Questions on a Minibinder for Shikimate Kinase

The target is shikimate kinase from Thermoactinomycetaceae: MEKHHLILIGFMGTGKSTVGRMLAERLGWPWVDTDTEVERQAGRSIPELFAEGGEVRFREWEKRILWKVTEGETKVITTGGGIVLDPANTNRIATSGWTVALDATEEELIRRLVSDQSRPLLEGNARRRVRELKRERQGVYDFADFYLDTTGLTPAASVERIIKSWKGCSDGGGV

The starting binder has this sequence: MSKLEKKLSKIIGKEDVEEFMKIFEKSIEEYKDKIGVISSDKYKFFLMILKDLGKEGNASKEDVKELFESILL

Every structure and every effect on binding described here comes from computation, not from experiment.

Problem: The template, meaning the best design so far, begins as the starting binder. Binder Lys32 grazes target Glu39, Phe45 nestles among target Met12, Leu113, Ala126, Arg129, Val130 and Leu133, and Ile49 meets target Asn125, Ala126 and Arg129. What do Lys32Met, Phe45Met and Ile49Arg do to predicted affinity?

Solution: They reduce it sharply, and no reliable complex emerges. Methionine may fill the largely hydrophobic pocket poorly, and the new arginine may repel target Arg129.

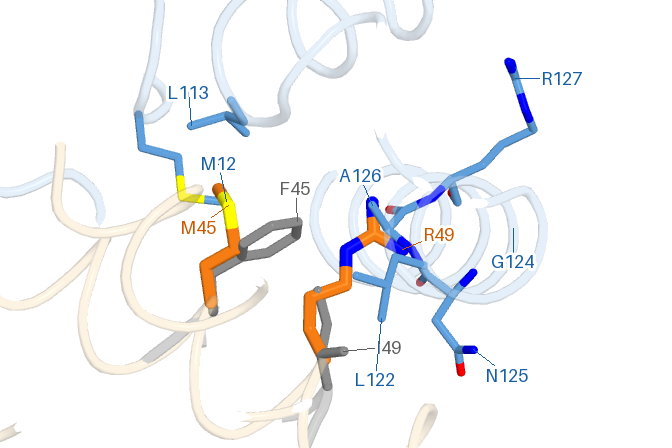
Phe45Met and Ile49Arg are overlaid on the template's pose near target Met12, Leu113 and Ala126, with old side chains gray, new ones orange and target residues blue. Only one of the repeated predictions is pictured each time, with dashes for its possible hydrogen bonds; the text follows the consensus of the predictions, so the two can differ.

Problem: Is a mutant with Lys32Tyr, beside target Glu39, and Phe45Ala, in that same pocket, predicted to improve on the template?

Solution: No, it is a step backward. Tyr32 hydrogen-bonds to target Glu39, but Ala45 reaches only target Met12. The emptied pocket probably outweighs the new bond.

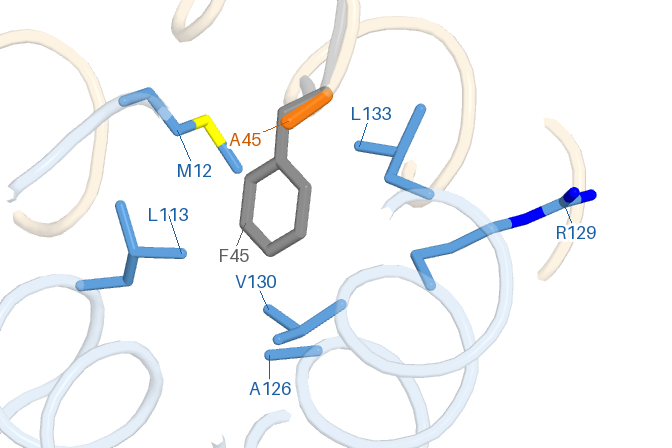
Phe45Ala is shown with target Met12, Leu113, Val130 and Leu133.

Problem: Binder Val37 lies against target Asp35, Thr36 and Glu39, Tyr43 against target Pro47 and Phe50, and Met48 against target Arg129 and Leu133. Is predicted binding up, down or flat after Val37Ala, Tyr43Asn and Met48Tyr?

Solution: Far down. Ala37 and Asn43 keep their partners, while Tyr48 loses target Leu133. Smaller side chains may cover the same partners less well, though no single swap can be blamed.

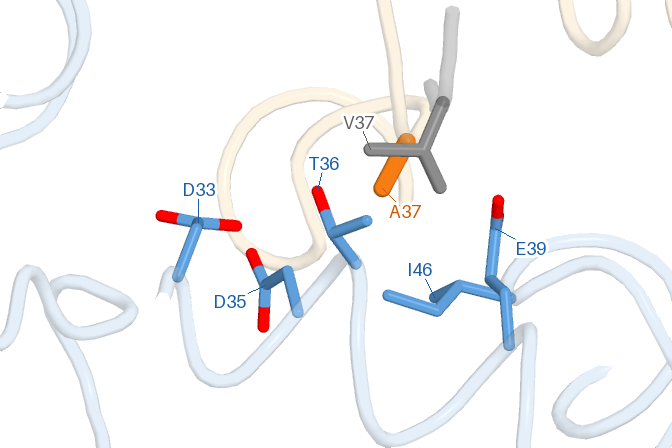
Val37Ala is shown with target Asp35, Thr36 and Glu39.

Problem: What is the expected outcome of Tyr43Glu, facing target Pro47 and Phe50, with Asn58Met, in a binder loop touching target Leu121?

Solution: Binding is probably much diminished, and the mutant finds no dependable placement. A charged carboxylate is likely a poor substitute for an aromatic ring on this nonpolar patch.

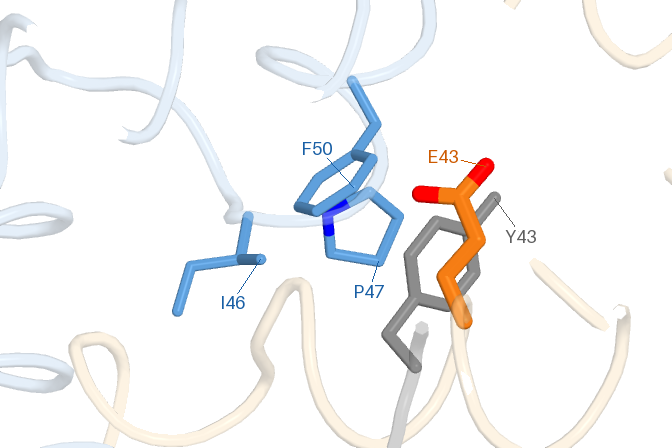
Tyr43Glu is overlaid on the template's pose beside target Ile46, Pro47 and Phe50.

Problem: Binder Lys44 forms a salt bridge with target Glu55 but sits near the like charges of target Arg59 and Arg137. Phe68 has no lasting target contact. Do Lys44Glu and Phe68Met leave predicted binding unchanged?

Solution: Yes, roughly, so the template stays. Glu44 pairs with target Arg59 and touches Phe50, but now neighbors the negative Glu55, while Met68 stays off the interface. Either charge at position 44 seems to meet both attraction and repulsion.

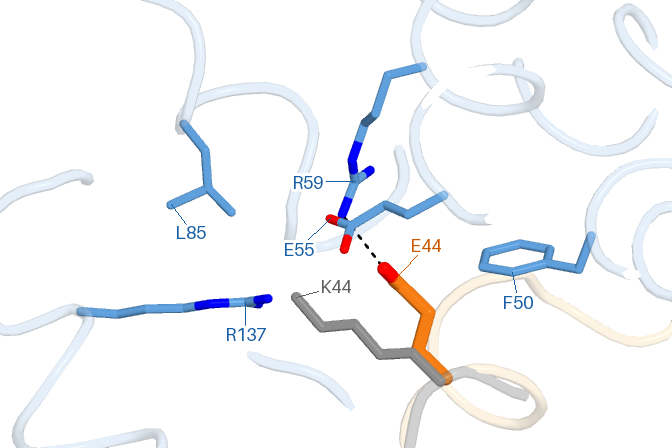
Lys44Glu is shown with target Phe50, Glu55, Arg59 and Arg137.

Problem: Binder Lys42 touches target Leu113, while Glu56 hydrogen-bonds to target Asn125 and pairs with Arg128. Can I make Lys42Arg and Glu56Asp without losing predicted binding?

Solution: Yes, it should hold about steady, though neither swap is kept. Arg42 shifts to target Met12, and the shorter Asp56 merely brushes target Leu121. The lost polar links apparently contribute little.

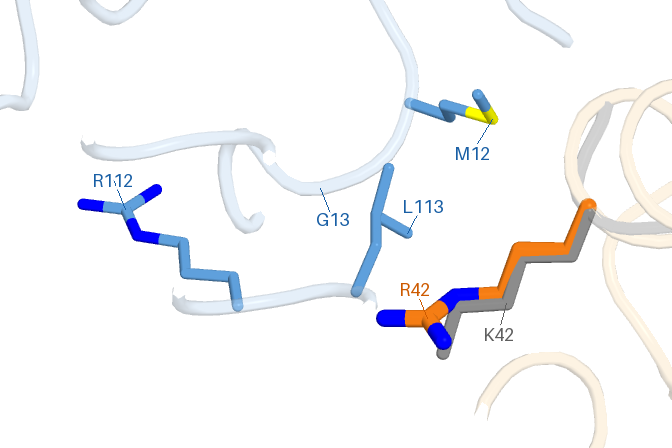
Lys42Arg is shown with target Met12 and Leu113.

Problem: Binder Lys44 pairs with target Glu55, Leu53 rests on target Leu121 and Leu122, and Ser70 skims target Leu113 and its neighbors. What do Lys44Met, Leu53Met and Ser70Lys do to predicted affinity?

Solution: They leave it about the same, and the template stands. Met44 lies along target Phe50 and Glu55, Met53 keeps only target Leu121, and Lys70 reaches target Leu122. Losing the salt bridge may be offset by shedding the nearby repulsion.

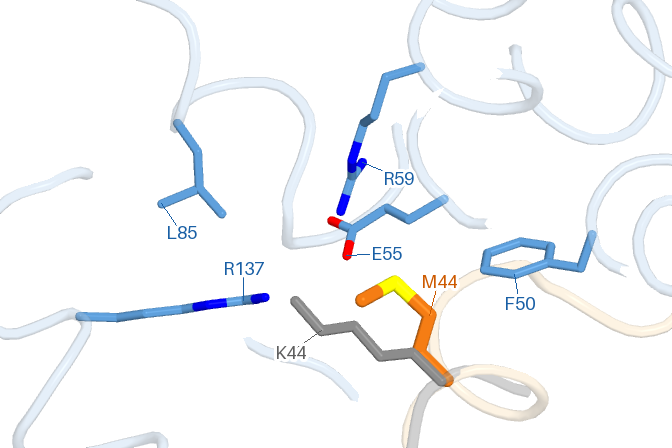
Lys44Met is shown with target Phe50, Glu55 and Arg59.

Problem: Binder Ile28 and Lys32 lightly touch target Pro47 and Glu39 respectively, while Asp52 forms salt bridges with target Arg128 and Arg129. Would Ile28Tyr, Lys32Tyr and Asp52Arg be a predicted improvement?

Solution: No, they are a large step backward, with no trustworthy bound structure. Placing arginine opposite target arginines is a plausible cause, although the bulky tyrosines may also crowd the interface.

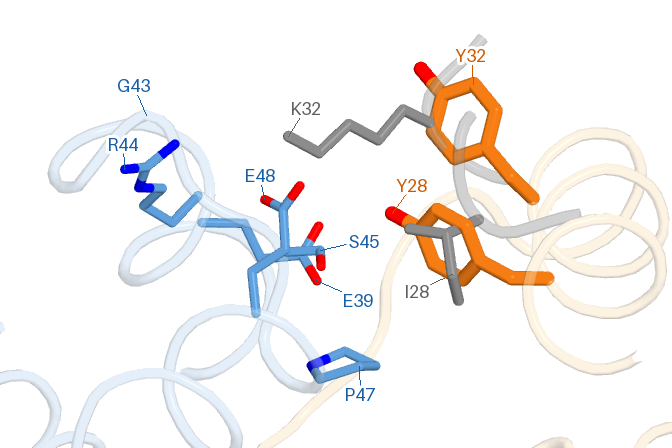
Lys32Tyr and Ile28Tyr are overlaid on the template's pose near target Glu39, Ser45 and Pro47.

Problem: Binder Phe24 leans on target Pro47, Lys44 pairs with target Glu55, and Asp52 with target Arg128 and Arg129. Does modelled binding rise, fall or stay flat after Phe24Met, Lys44Gln and Asp52Gln?

Solution: It stays about flat, so nothing carries forward. Met24 loses steady contact and Gln52 gives up the salt bridges, but Gln44 hydrogen-bonds to both target Glu55 and Arg59. An amide can donate and accept hydrogen bonds, which may compensate for the losses.

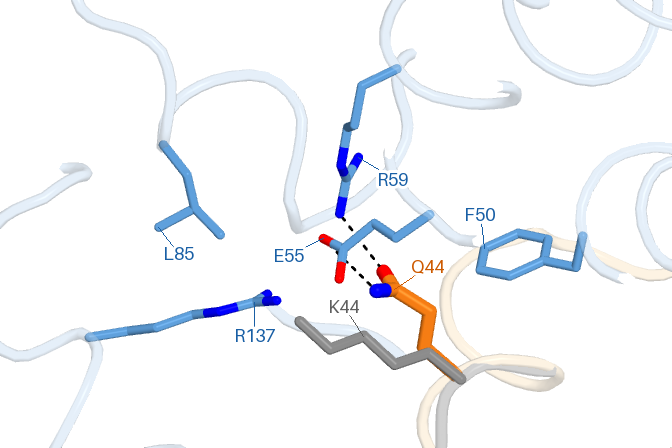
Lys44Gln is shown with target Phe50, Glu55 and Arg59.

Problem: Binder Lys32 grazes target Glu39, Leu67 contacts target Leu122, and Ser70 skims target Leu113. What outcome is expected from Lys32Arg, Leu67Ala and Ser70Met?

Solution: Binding probably improves, and this mutant becomes the template. Arg32 forms a salt bridge with target Glu39. Ala67 eases away from target Leu122, while Met70 settles against target Leu113, Leu122 and Ala126. Methionine plausibly suits this nonpolar surface better than the earlier lysine, and alanine may make room for it, but the credit belongs to the set.

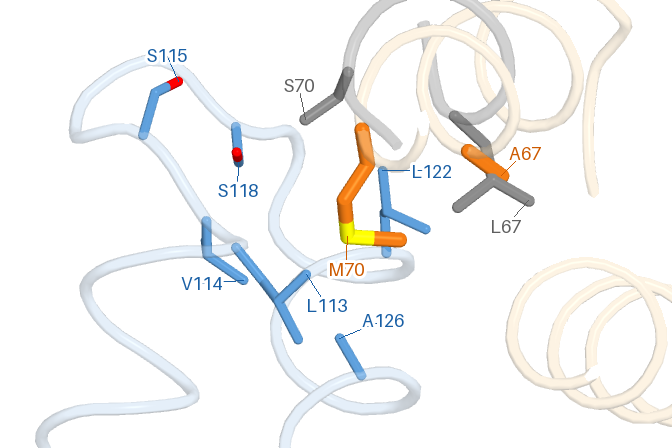
Ser70Met and Leu67Ala are shown with target Leu113, Leu122 and Ala126.

Problem: In the new template, binder Phe24 touches target Pro47 and Glu62 lies along target Arg119. Is predicted binding unchanged by Phe24Trp and Glu62Asn?

Solution: No, it goes down. Trp24 still meets target Pro47, but Asn62 hardly reaches target Arg119, and binder Asp63 also loses its packing there. A shorter side chain at 62 may hold the arginine less well.

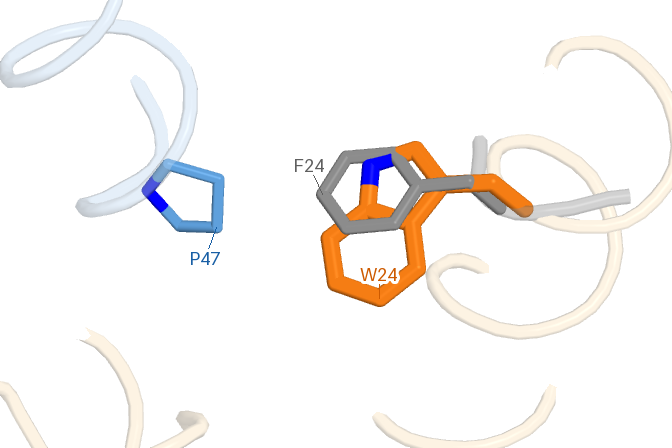
Phe24Trp is shown with target Pro47.

Problem: Binder loop residues Ile38 and Ala59 only brush target Ile46 and Leu121 respectively. Can I make Ile38Lys and Ala59Gln without risking predicted binding?

Solution: No, it likely drops steeply, and no convincing complex forms. Such faint contacts do not explain the loss; perhaps these residues support the binder's own shape.

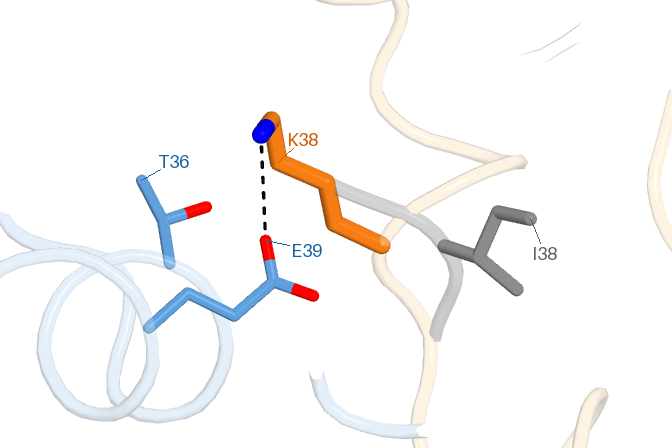
Ile38Lys is shown with target Thr36 and Glu39.

Problem: Binder Asp41 sits against target Met12 and Gly81 and pairs with Arg137. Ser60 grazes target Arg119, and Asp63 forms a salt bridge with it. What do Asp41Val, Ser60Val and Asp63Asn do to predicted affinity?

Solution: They reduce it greatly, leaving the binding mode uncertain. Removing acidic partners from both ends of the interface probably costs too much.

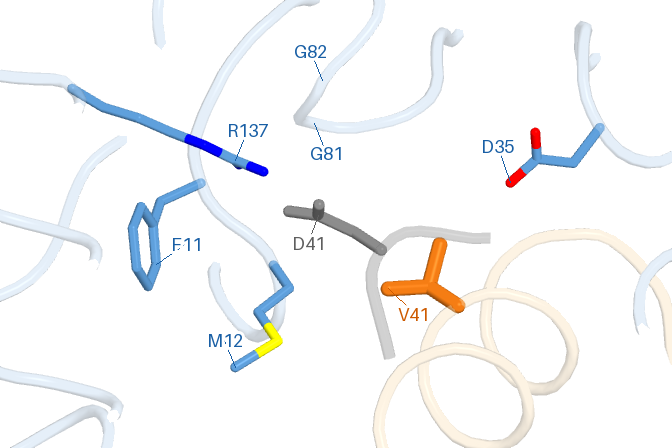
Asp41Val is overlaid on the template's pose near target Met12, Gly81 and Arg137.

Problem: Binder Lys3 makes faint contact around target Ala51 and Gly53, and Val37 rests on target Asp35, Thr36, Glu39 and Ile46. Are Lys3Arg and Val37Pro predicted to improve on the template?

Solution: Yes, and both enter the template. Arg3 lies more firmly against target Ala51 and Gly53, Pro37 keeps those partners of Val37 other than Ile46, and binder Ile28 now meets target Pro47. Arginine may add contact area and proline may stiffen the loop, though their shares cannot be separated.

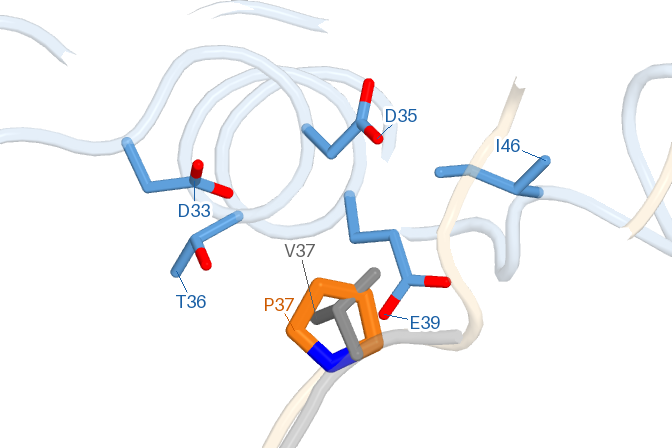
Val37Pro is shown with target Asp35, Thr36, Glu39 and Ile46.

Problem: Binder Ala59 brushes target Leu121, and Ala67 now sits against target Leu122. Up, down or flat: where does predicted binding go after Ala59Asn and Ala67Gly?

Solution: Far down. Asn59 has no steady partner, and Gly67 scarcely reaches target Leu122. Glycine may loosen the binder's last helix, or position 59 may need a small residue, since glutamine there also accompanied a large loss.

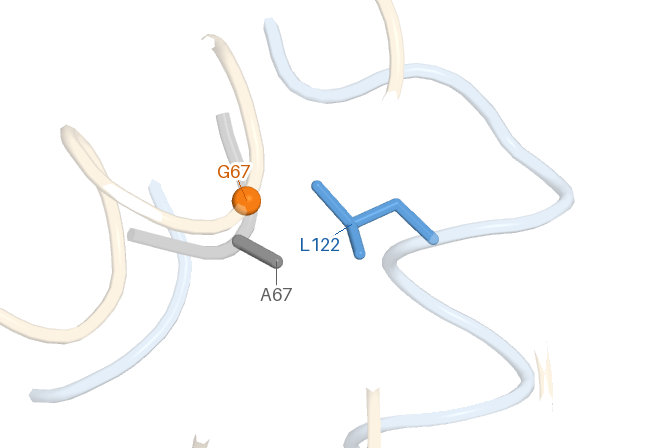
Ala67Gly is shown with target Leu122.

Problem: Binder Ser39 grazes target Asp35, Asp52 pairs with target Arg129, and Glu66 hydrogen-bonds to the backbone of target Arg119 and touches Leu122. What is expected from Ser39Thr, Asp52Gly and Glu66Gln?

Solution: Binding is probably much weaker. Thr39 stays marginal, Gly52 loses the salt bridge, and Gln66 adds a hydrogen bond to the backbone of target Gln117. Since the Gln52 mutant held steady without that bridge, glycine's weakening of the helix or the combined loss of negative charge may matter more.

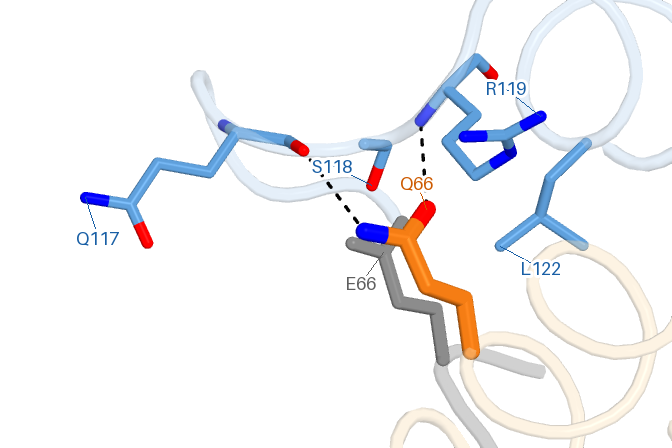
Glu66Gln is shown with target Gln117, Ser118, Arg119 and Leu122.

Problem: Binder Tyr43 covers target Pro47 and Phe50, and Lys44 pairs with target Glu55. Do Tyr43Leu and Lys44Asn leave modelled binding as it is?

Solution: No, it falls substantially. Leu43 keeps its partners and adds target Ile46, and Asn44 hydrogen-bonds to target Glu55, but binder Ser40 loses a hydrogen bond to target Asp35. Position 44 has tolerated other swaps, so the missing aromatic ring is the likelier cause, though asparagine's shortness could contribute.

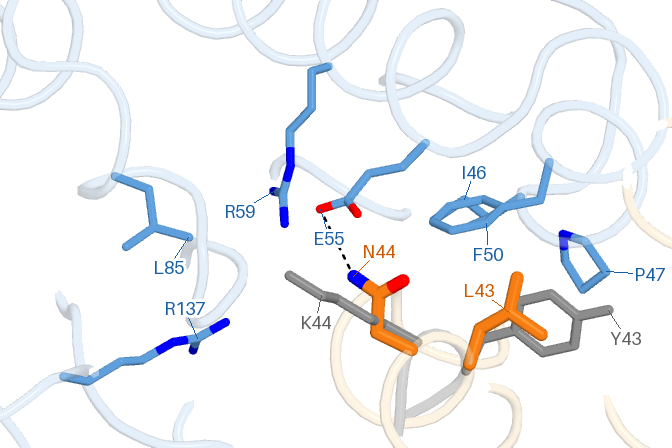
Lys44Asn and Tyr43Leu are shown with target Pro47, Phe50 and Glu55.

Problem: Binder Ser39 grazes target Asp35, and Glu62 lies along target Arg119. Can I order Ser39Tyr with Glu62Asp and expect to keep binding?

Solution: No, predicted binding drops. Tyr39 hydrogen-bonds to target Ser17 and leans on Asp35, but Asp62 falls short of target Arg119, and binder Ser60 loses its hydrogen bond to that arginine. Together with the Asn62 mutant, this suggests that length matters here even when charge is kept.

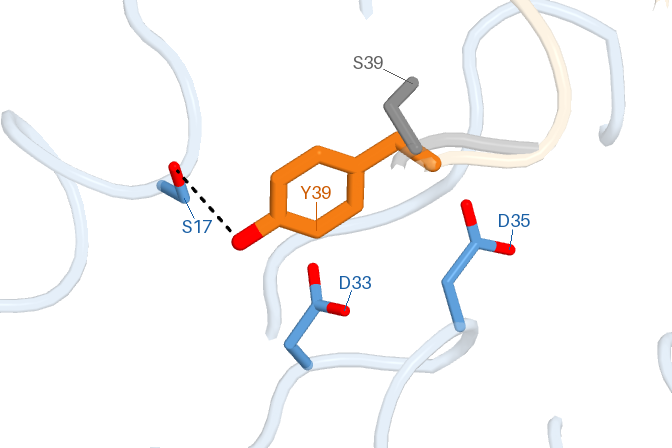
Ser39Tyr is shown with target Ser17, Asp33 and Asp35.

The best design carries Lys3Arg, Lys32Arg, Val37Pro, Leu67Ala and Ser70Met. It has a confidently modelled interface and is predicted to bind far better than the start.

Its sequence is: MSRLEKKLSKIIGKEDVEEFMKIFEKSIEEYRDKIGPISSDKYKFFLMILKDLGKEGNASKEDVKEAFEMILL

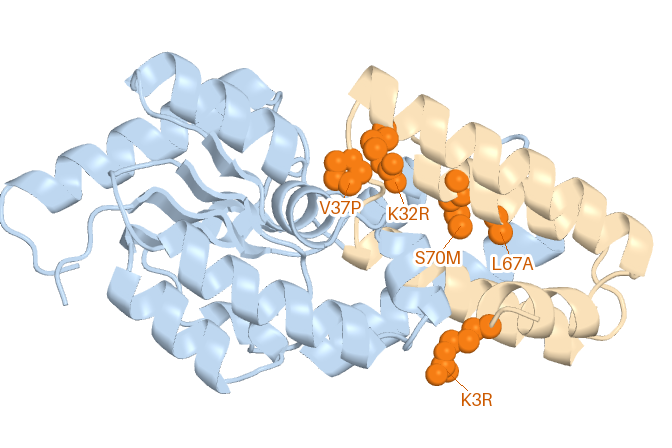
The final complex shows the target in pale blue, the binder in pale orange and the side chains changed from the start as orange spheres.

Since swaps always come in groups, the lessons for single positions are inferences. The predictions favor aromatic residues on the binder's third helix: Phe45 in the pocket around target Met12, Leu113 and Val130, and Tyr43 over target Pro47 and Phe50. Binder Ser40 hydrogen-bonds to target Asp35, while acidic Asp41, Asp52 and Asp63 answer target Arg137, Arg129 and Arg119, with the longer Glu62 also lying along Arg119. Position 44, between opposite charges, accepts lysine, glutamate, methionine or glutamine.

The predicted gains come from methionine at 70 and alanine at 67 beside target Leu122, together with arginine at 32 facing target Glu39, and from arginine at 3 together with proline at 37. The predictions argue against replacing either aromatic anchor, facing target Arg129 with arginine, putting glycine in the contact helices, shortening Glu62, or changing loop residues Ile38 and Ala59 just because they make little contact.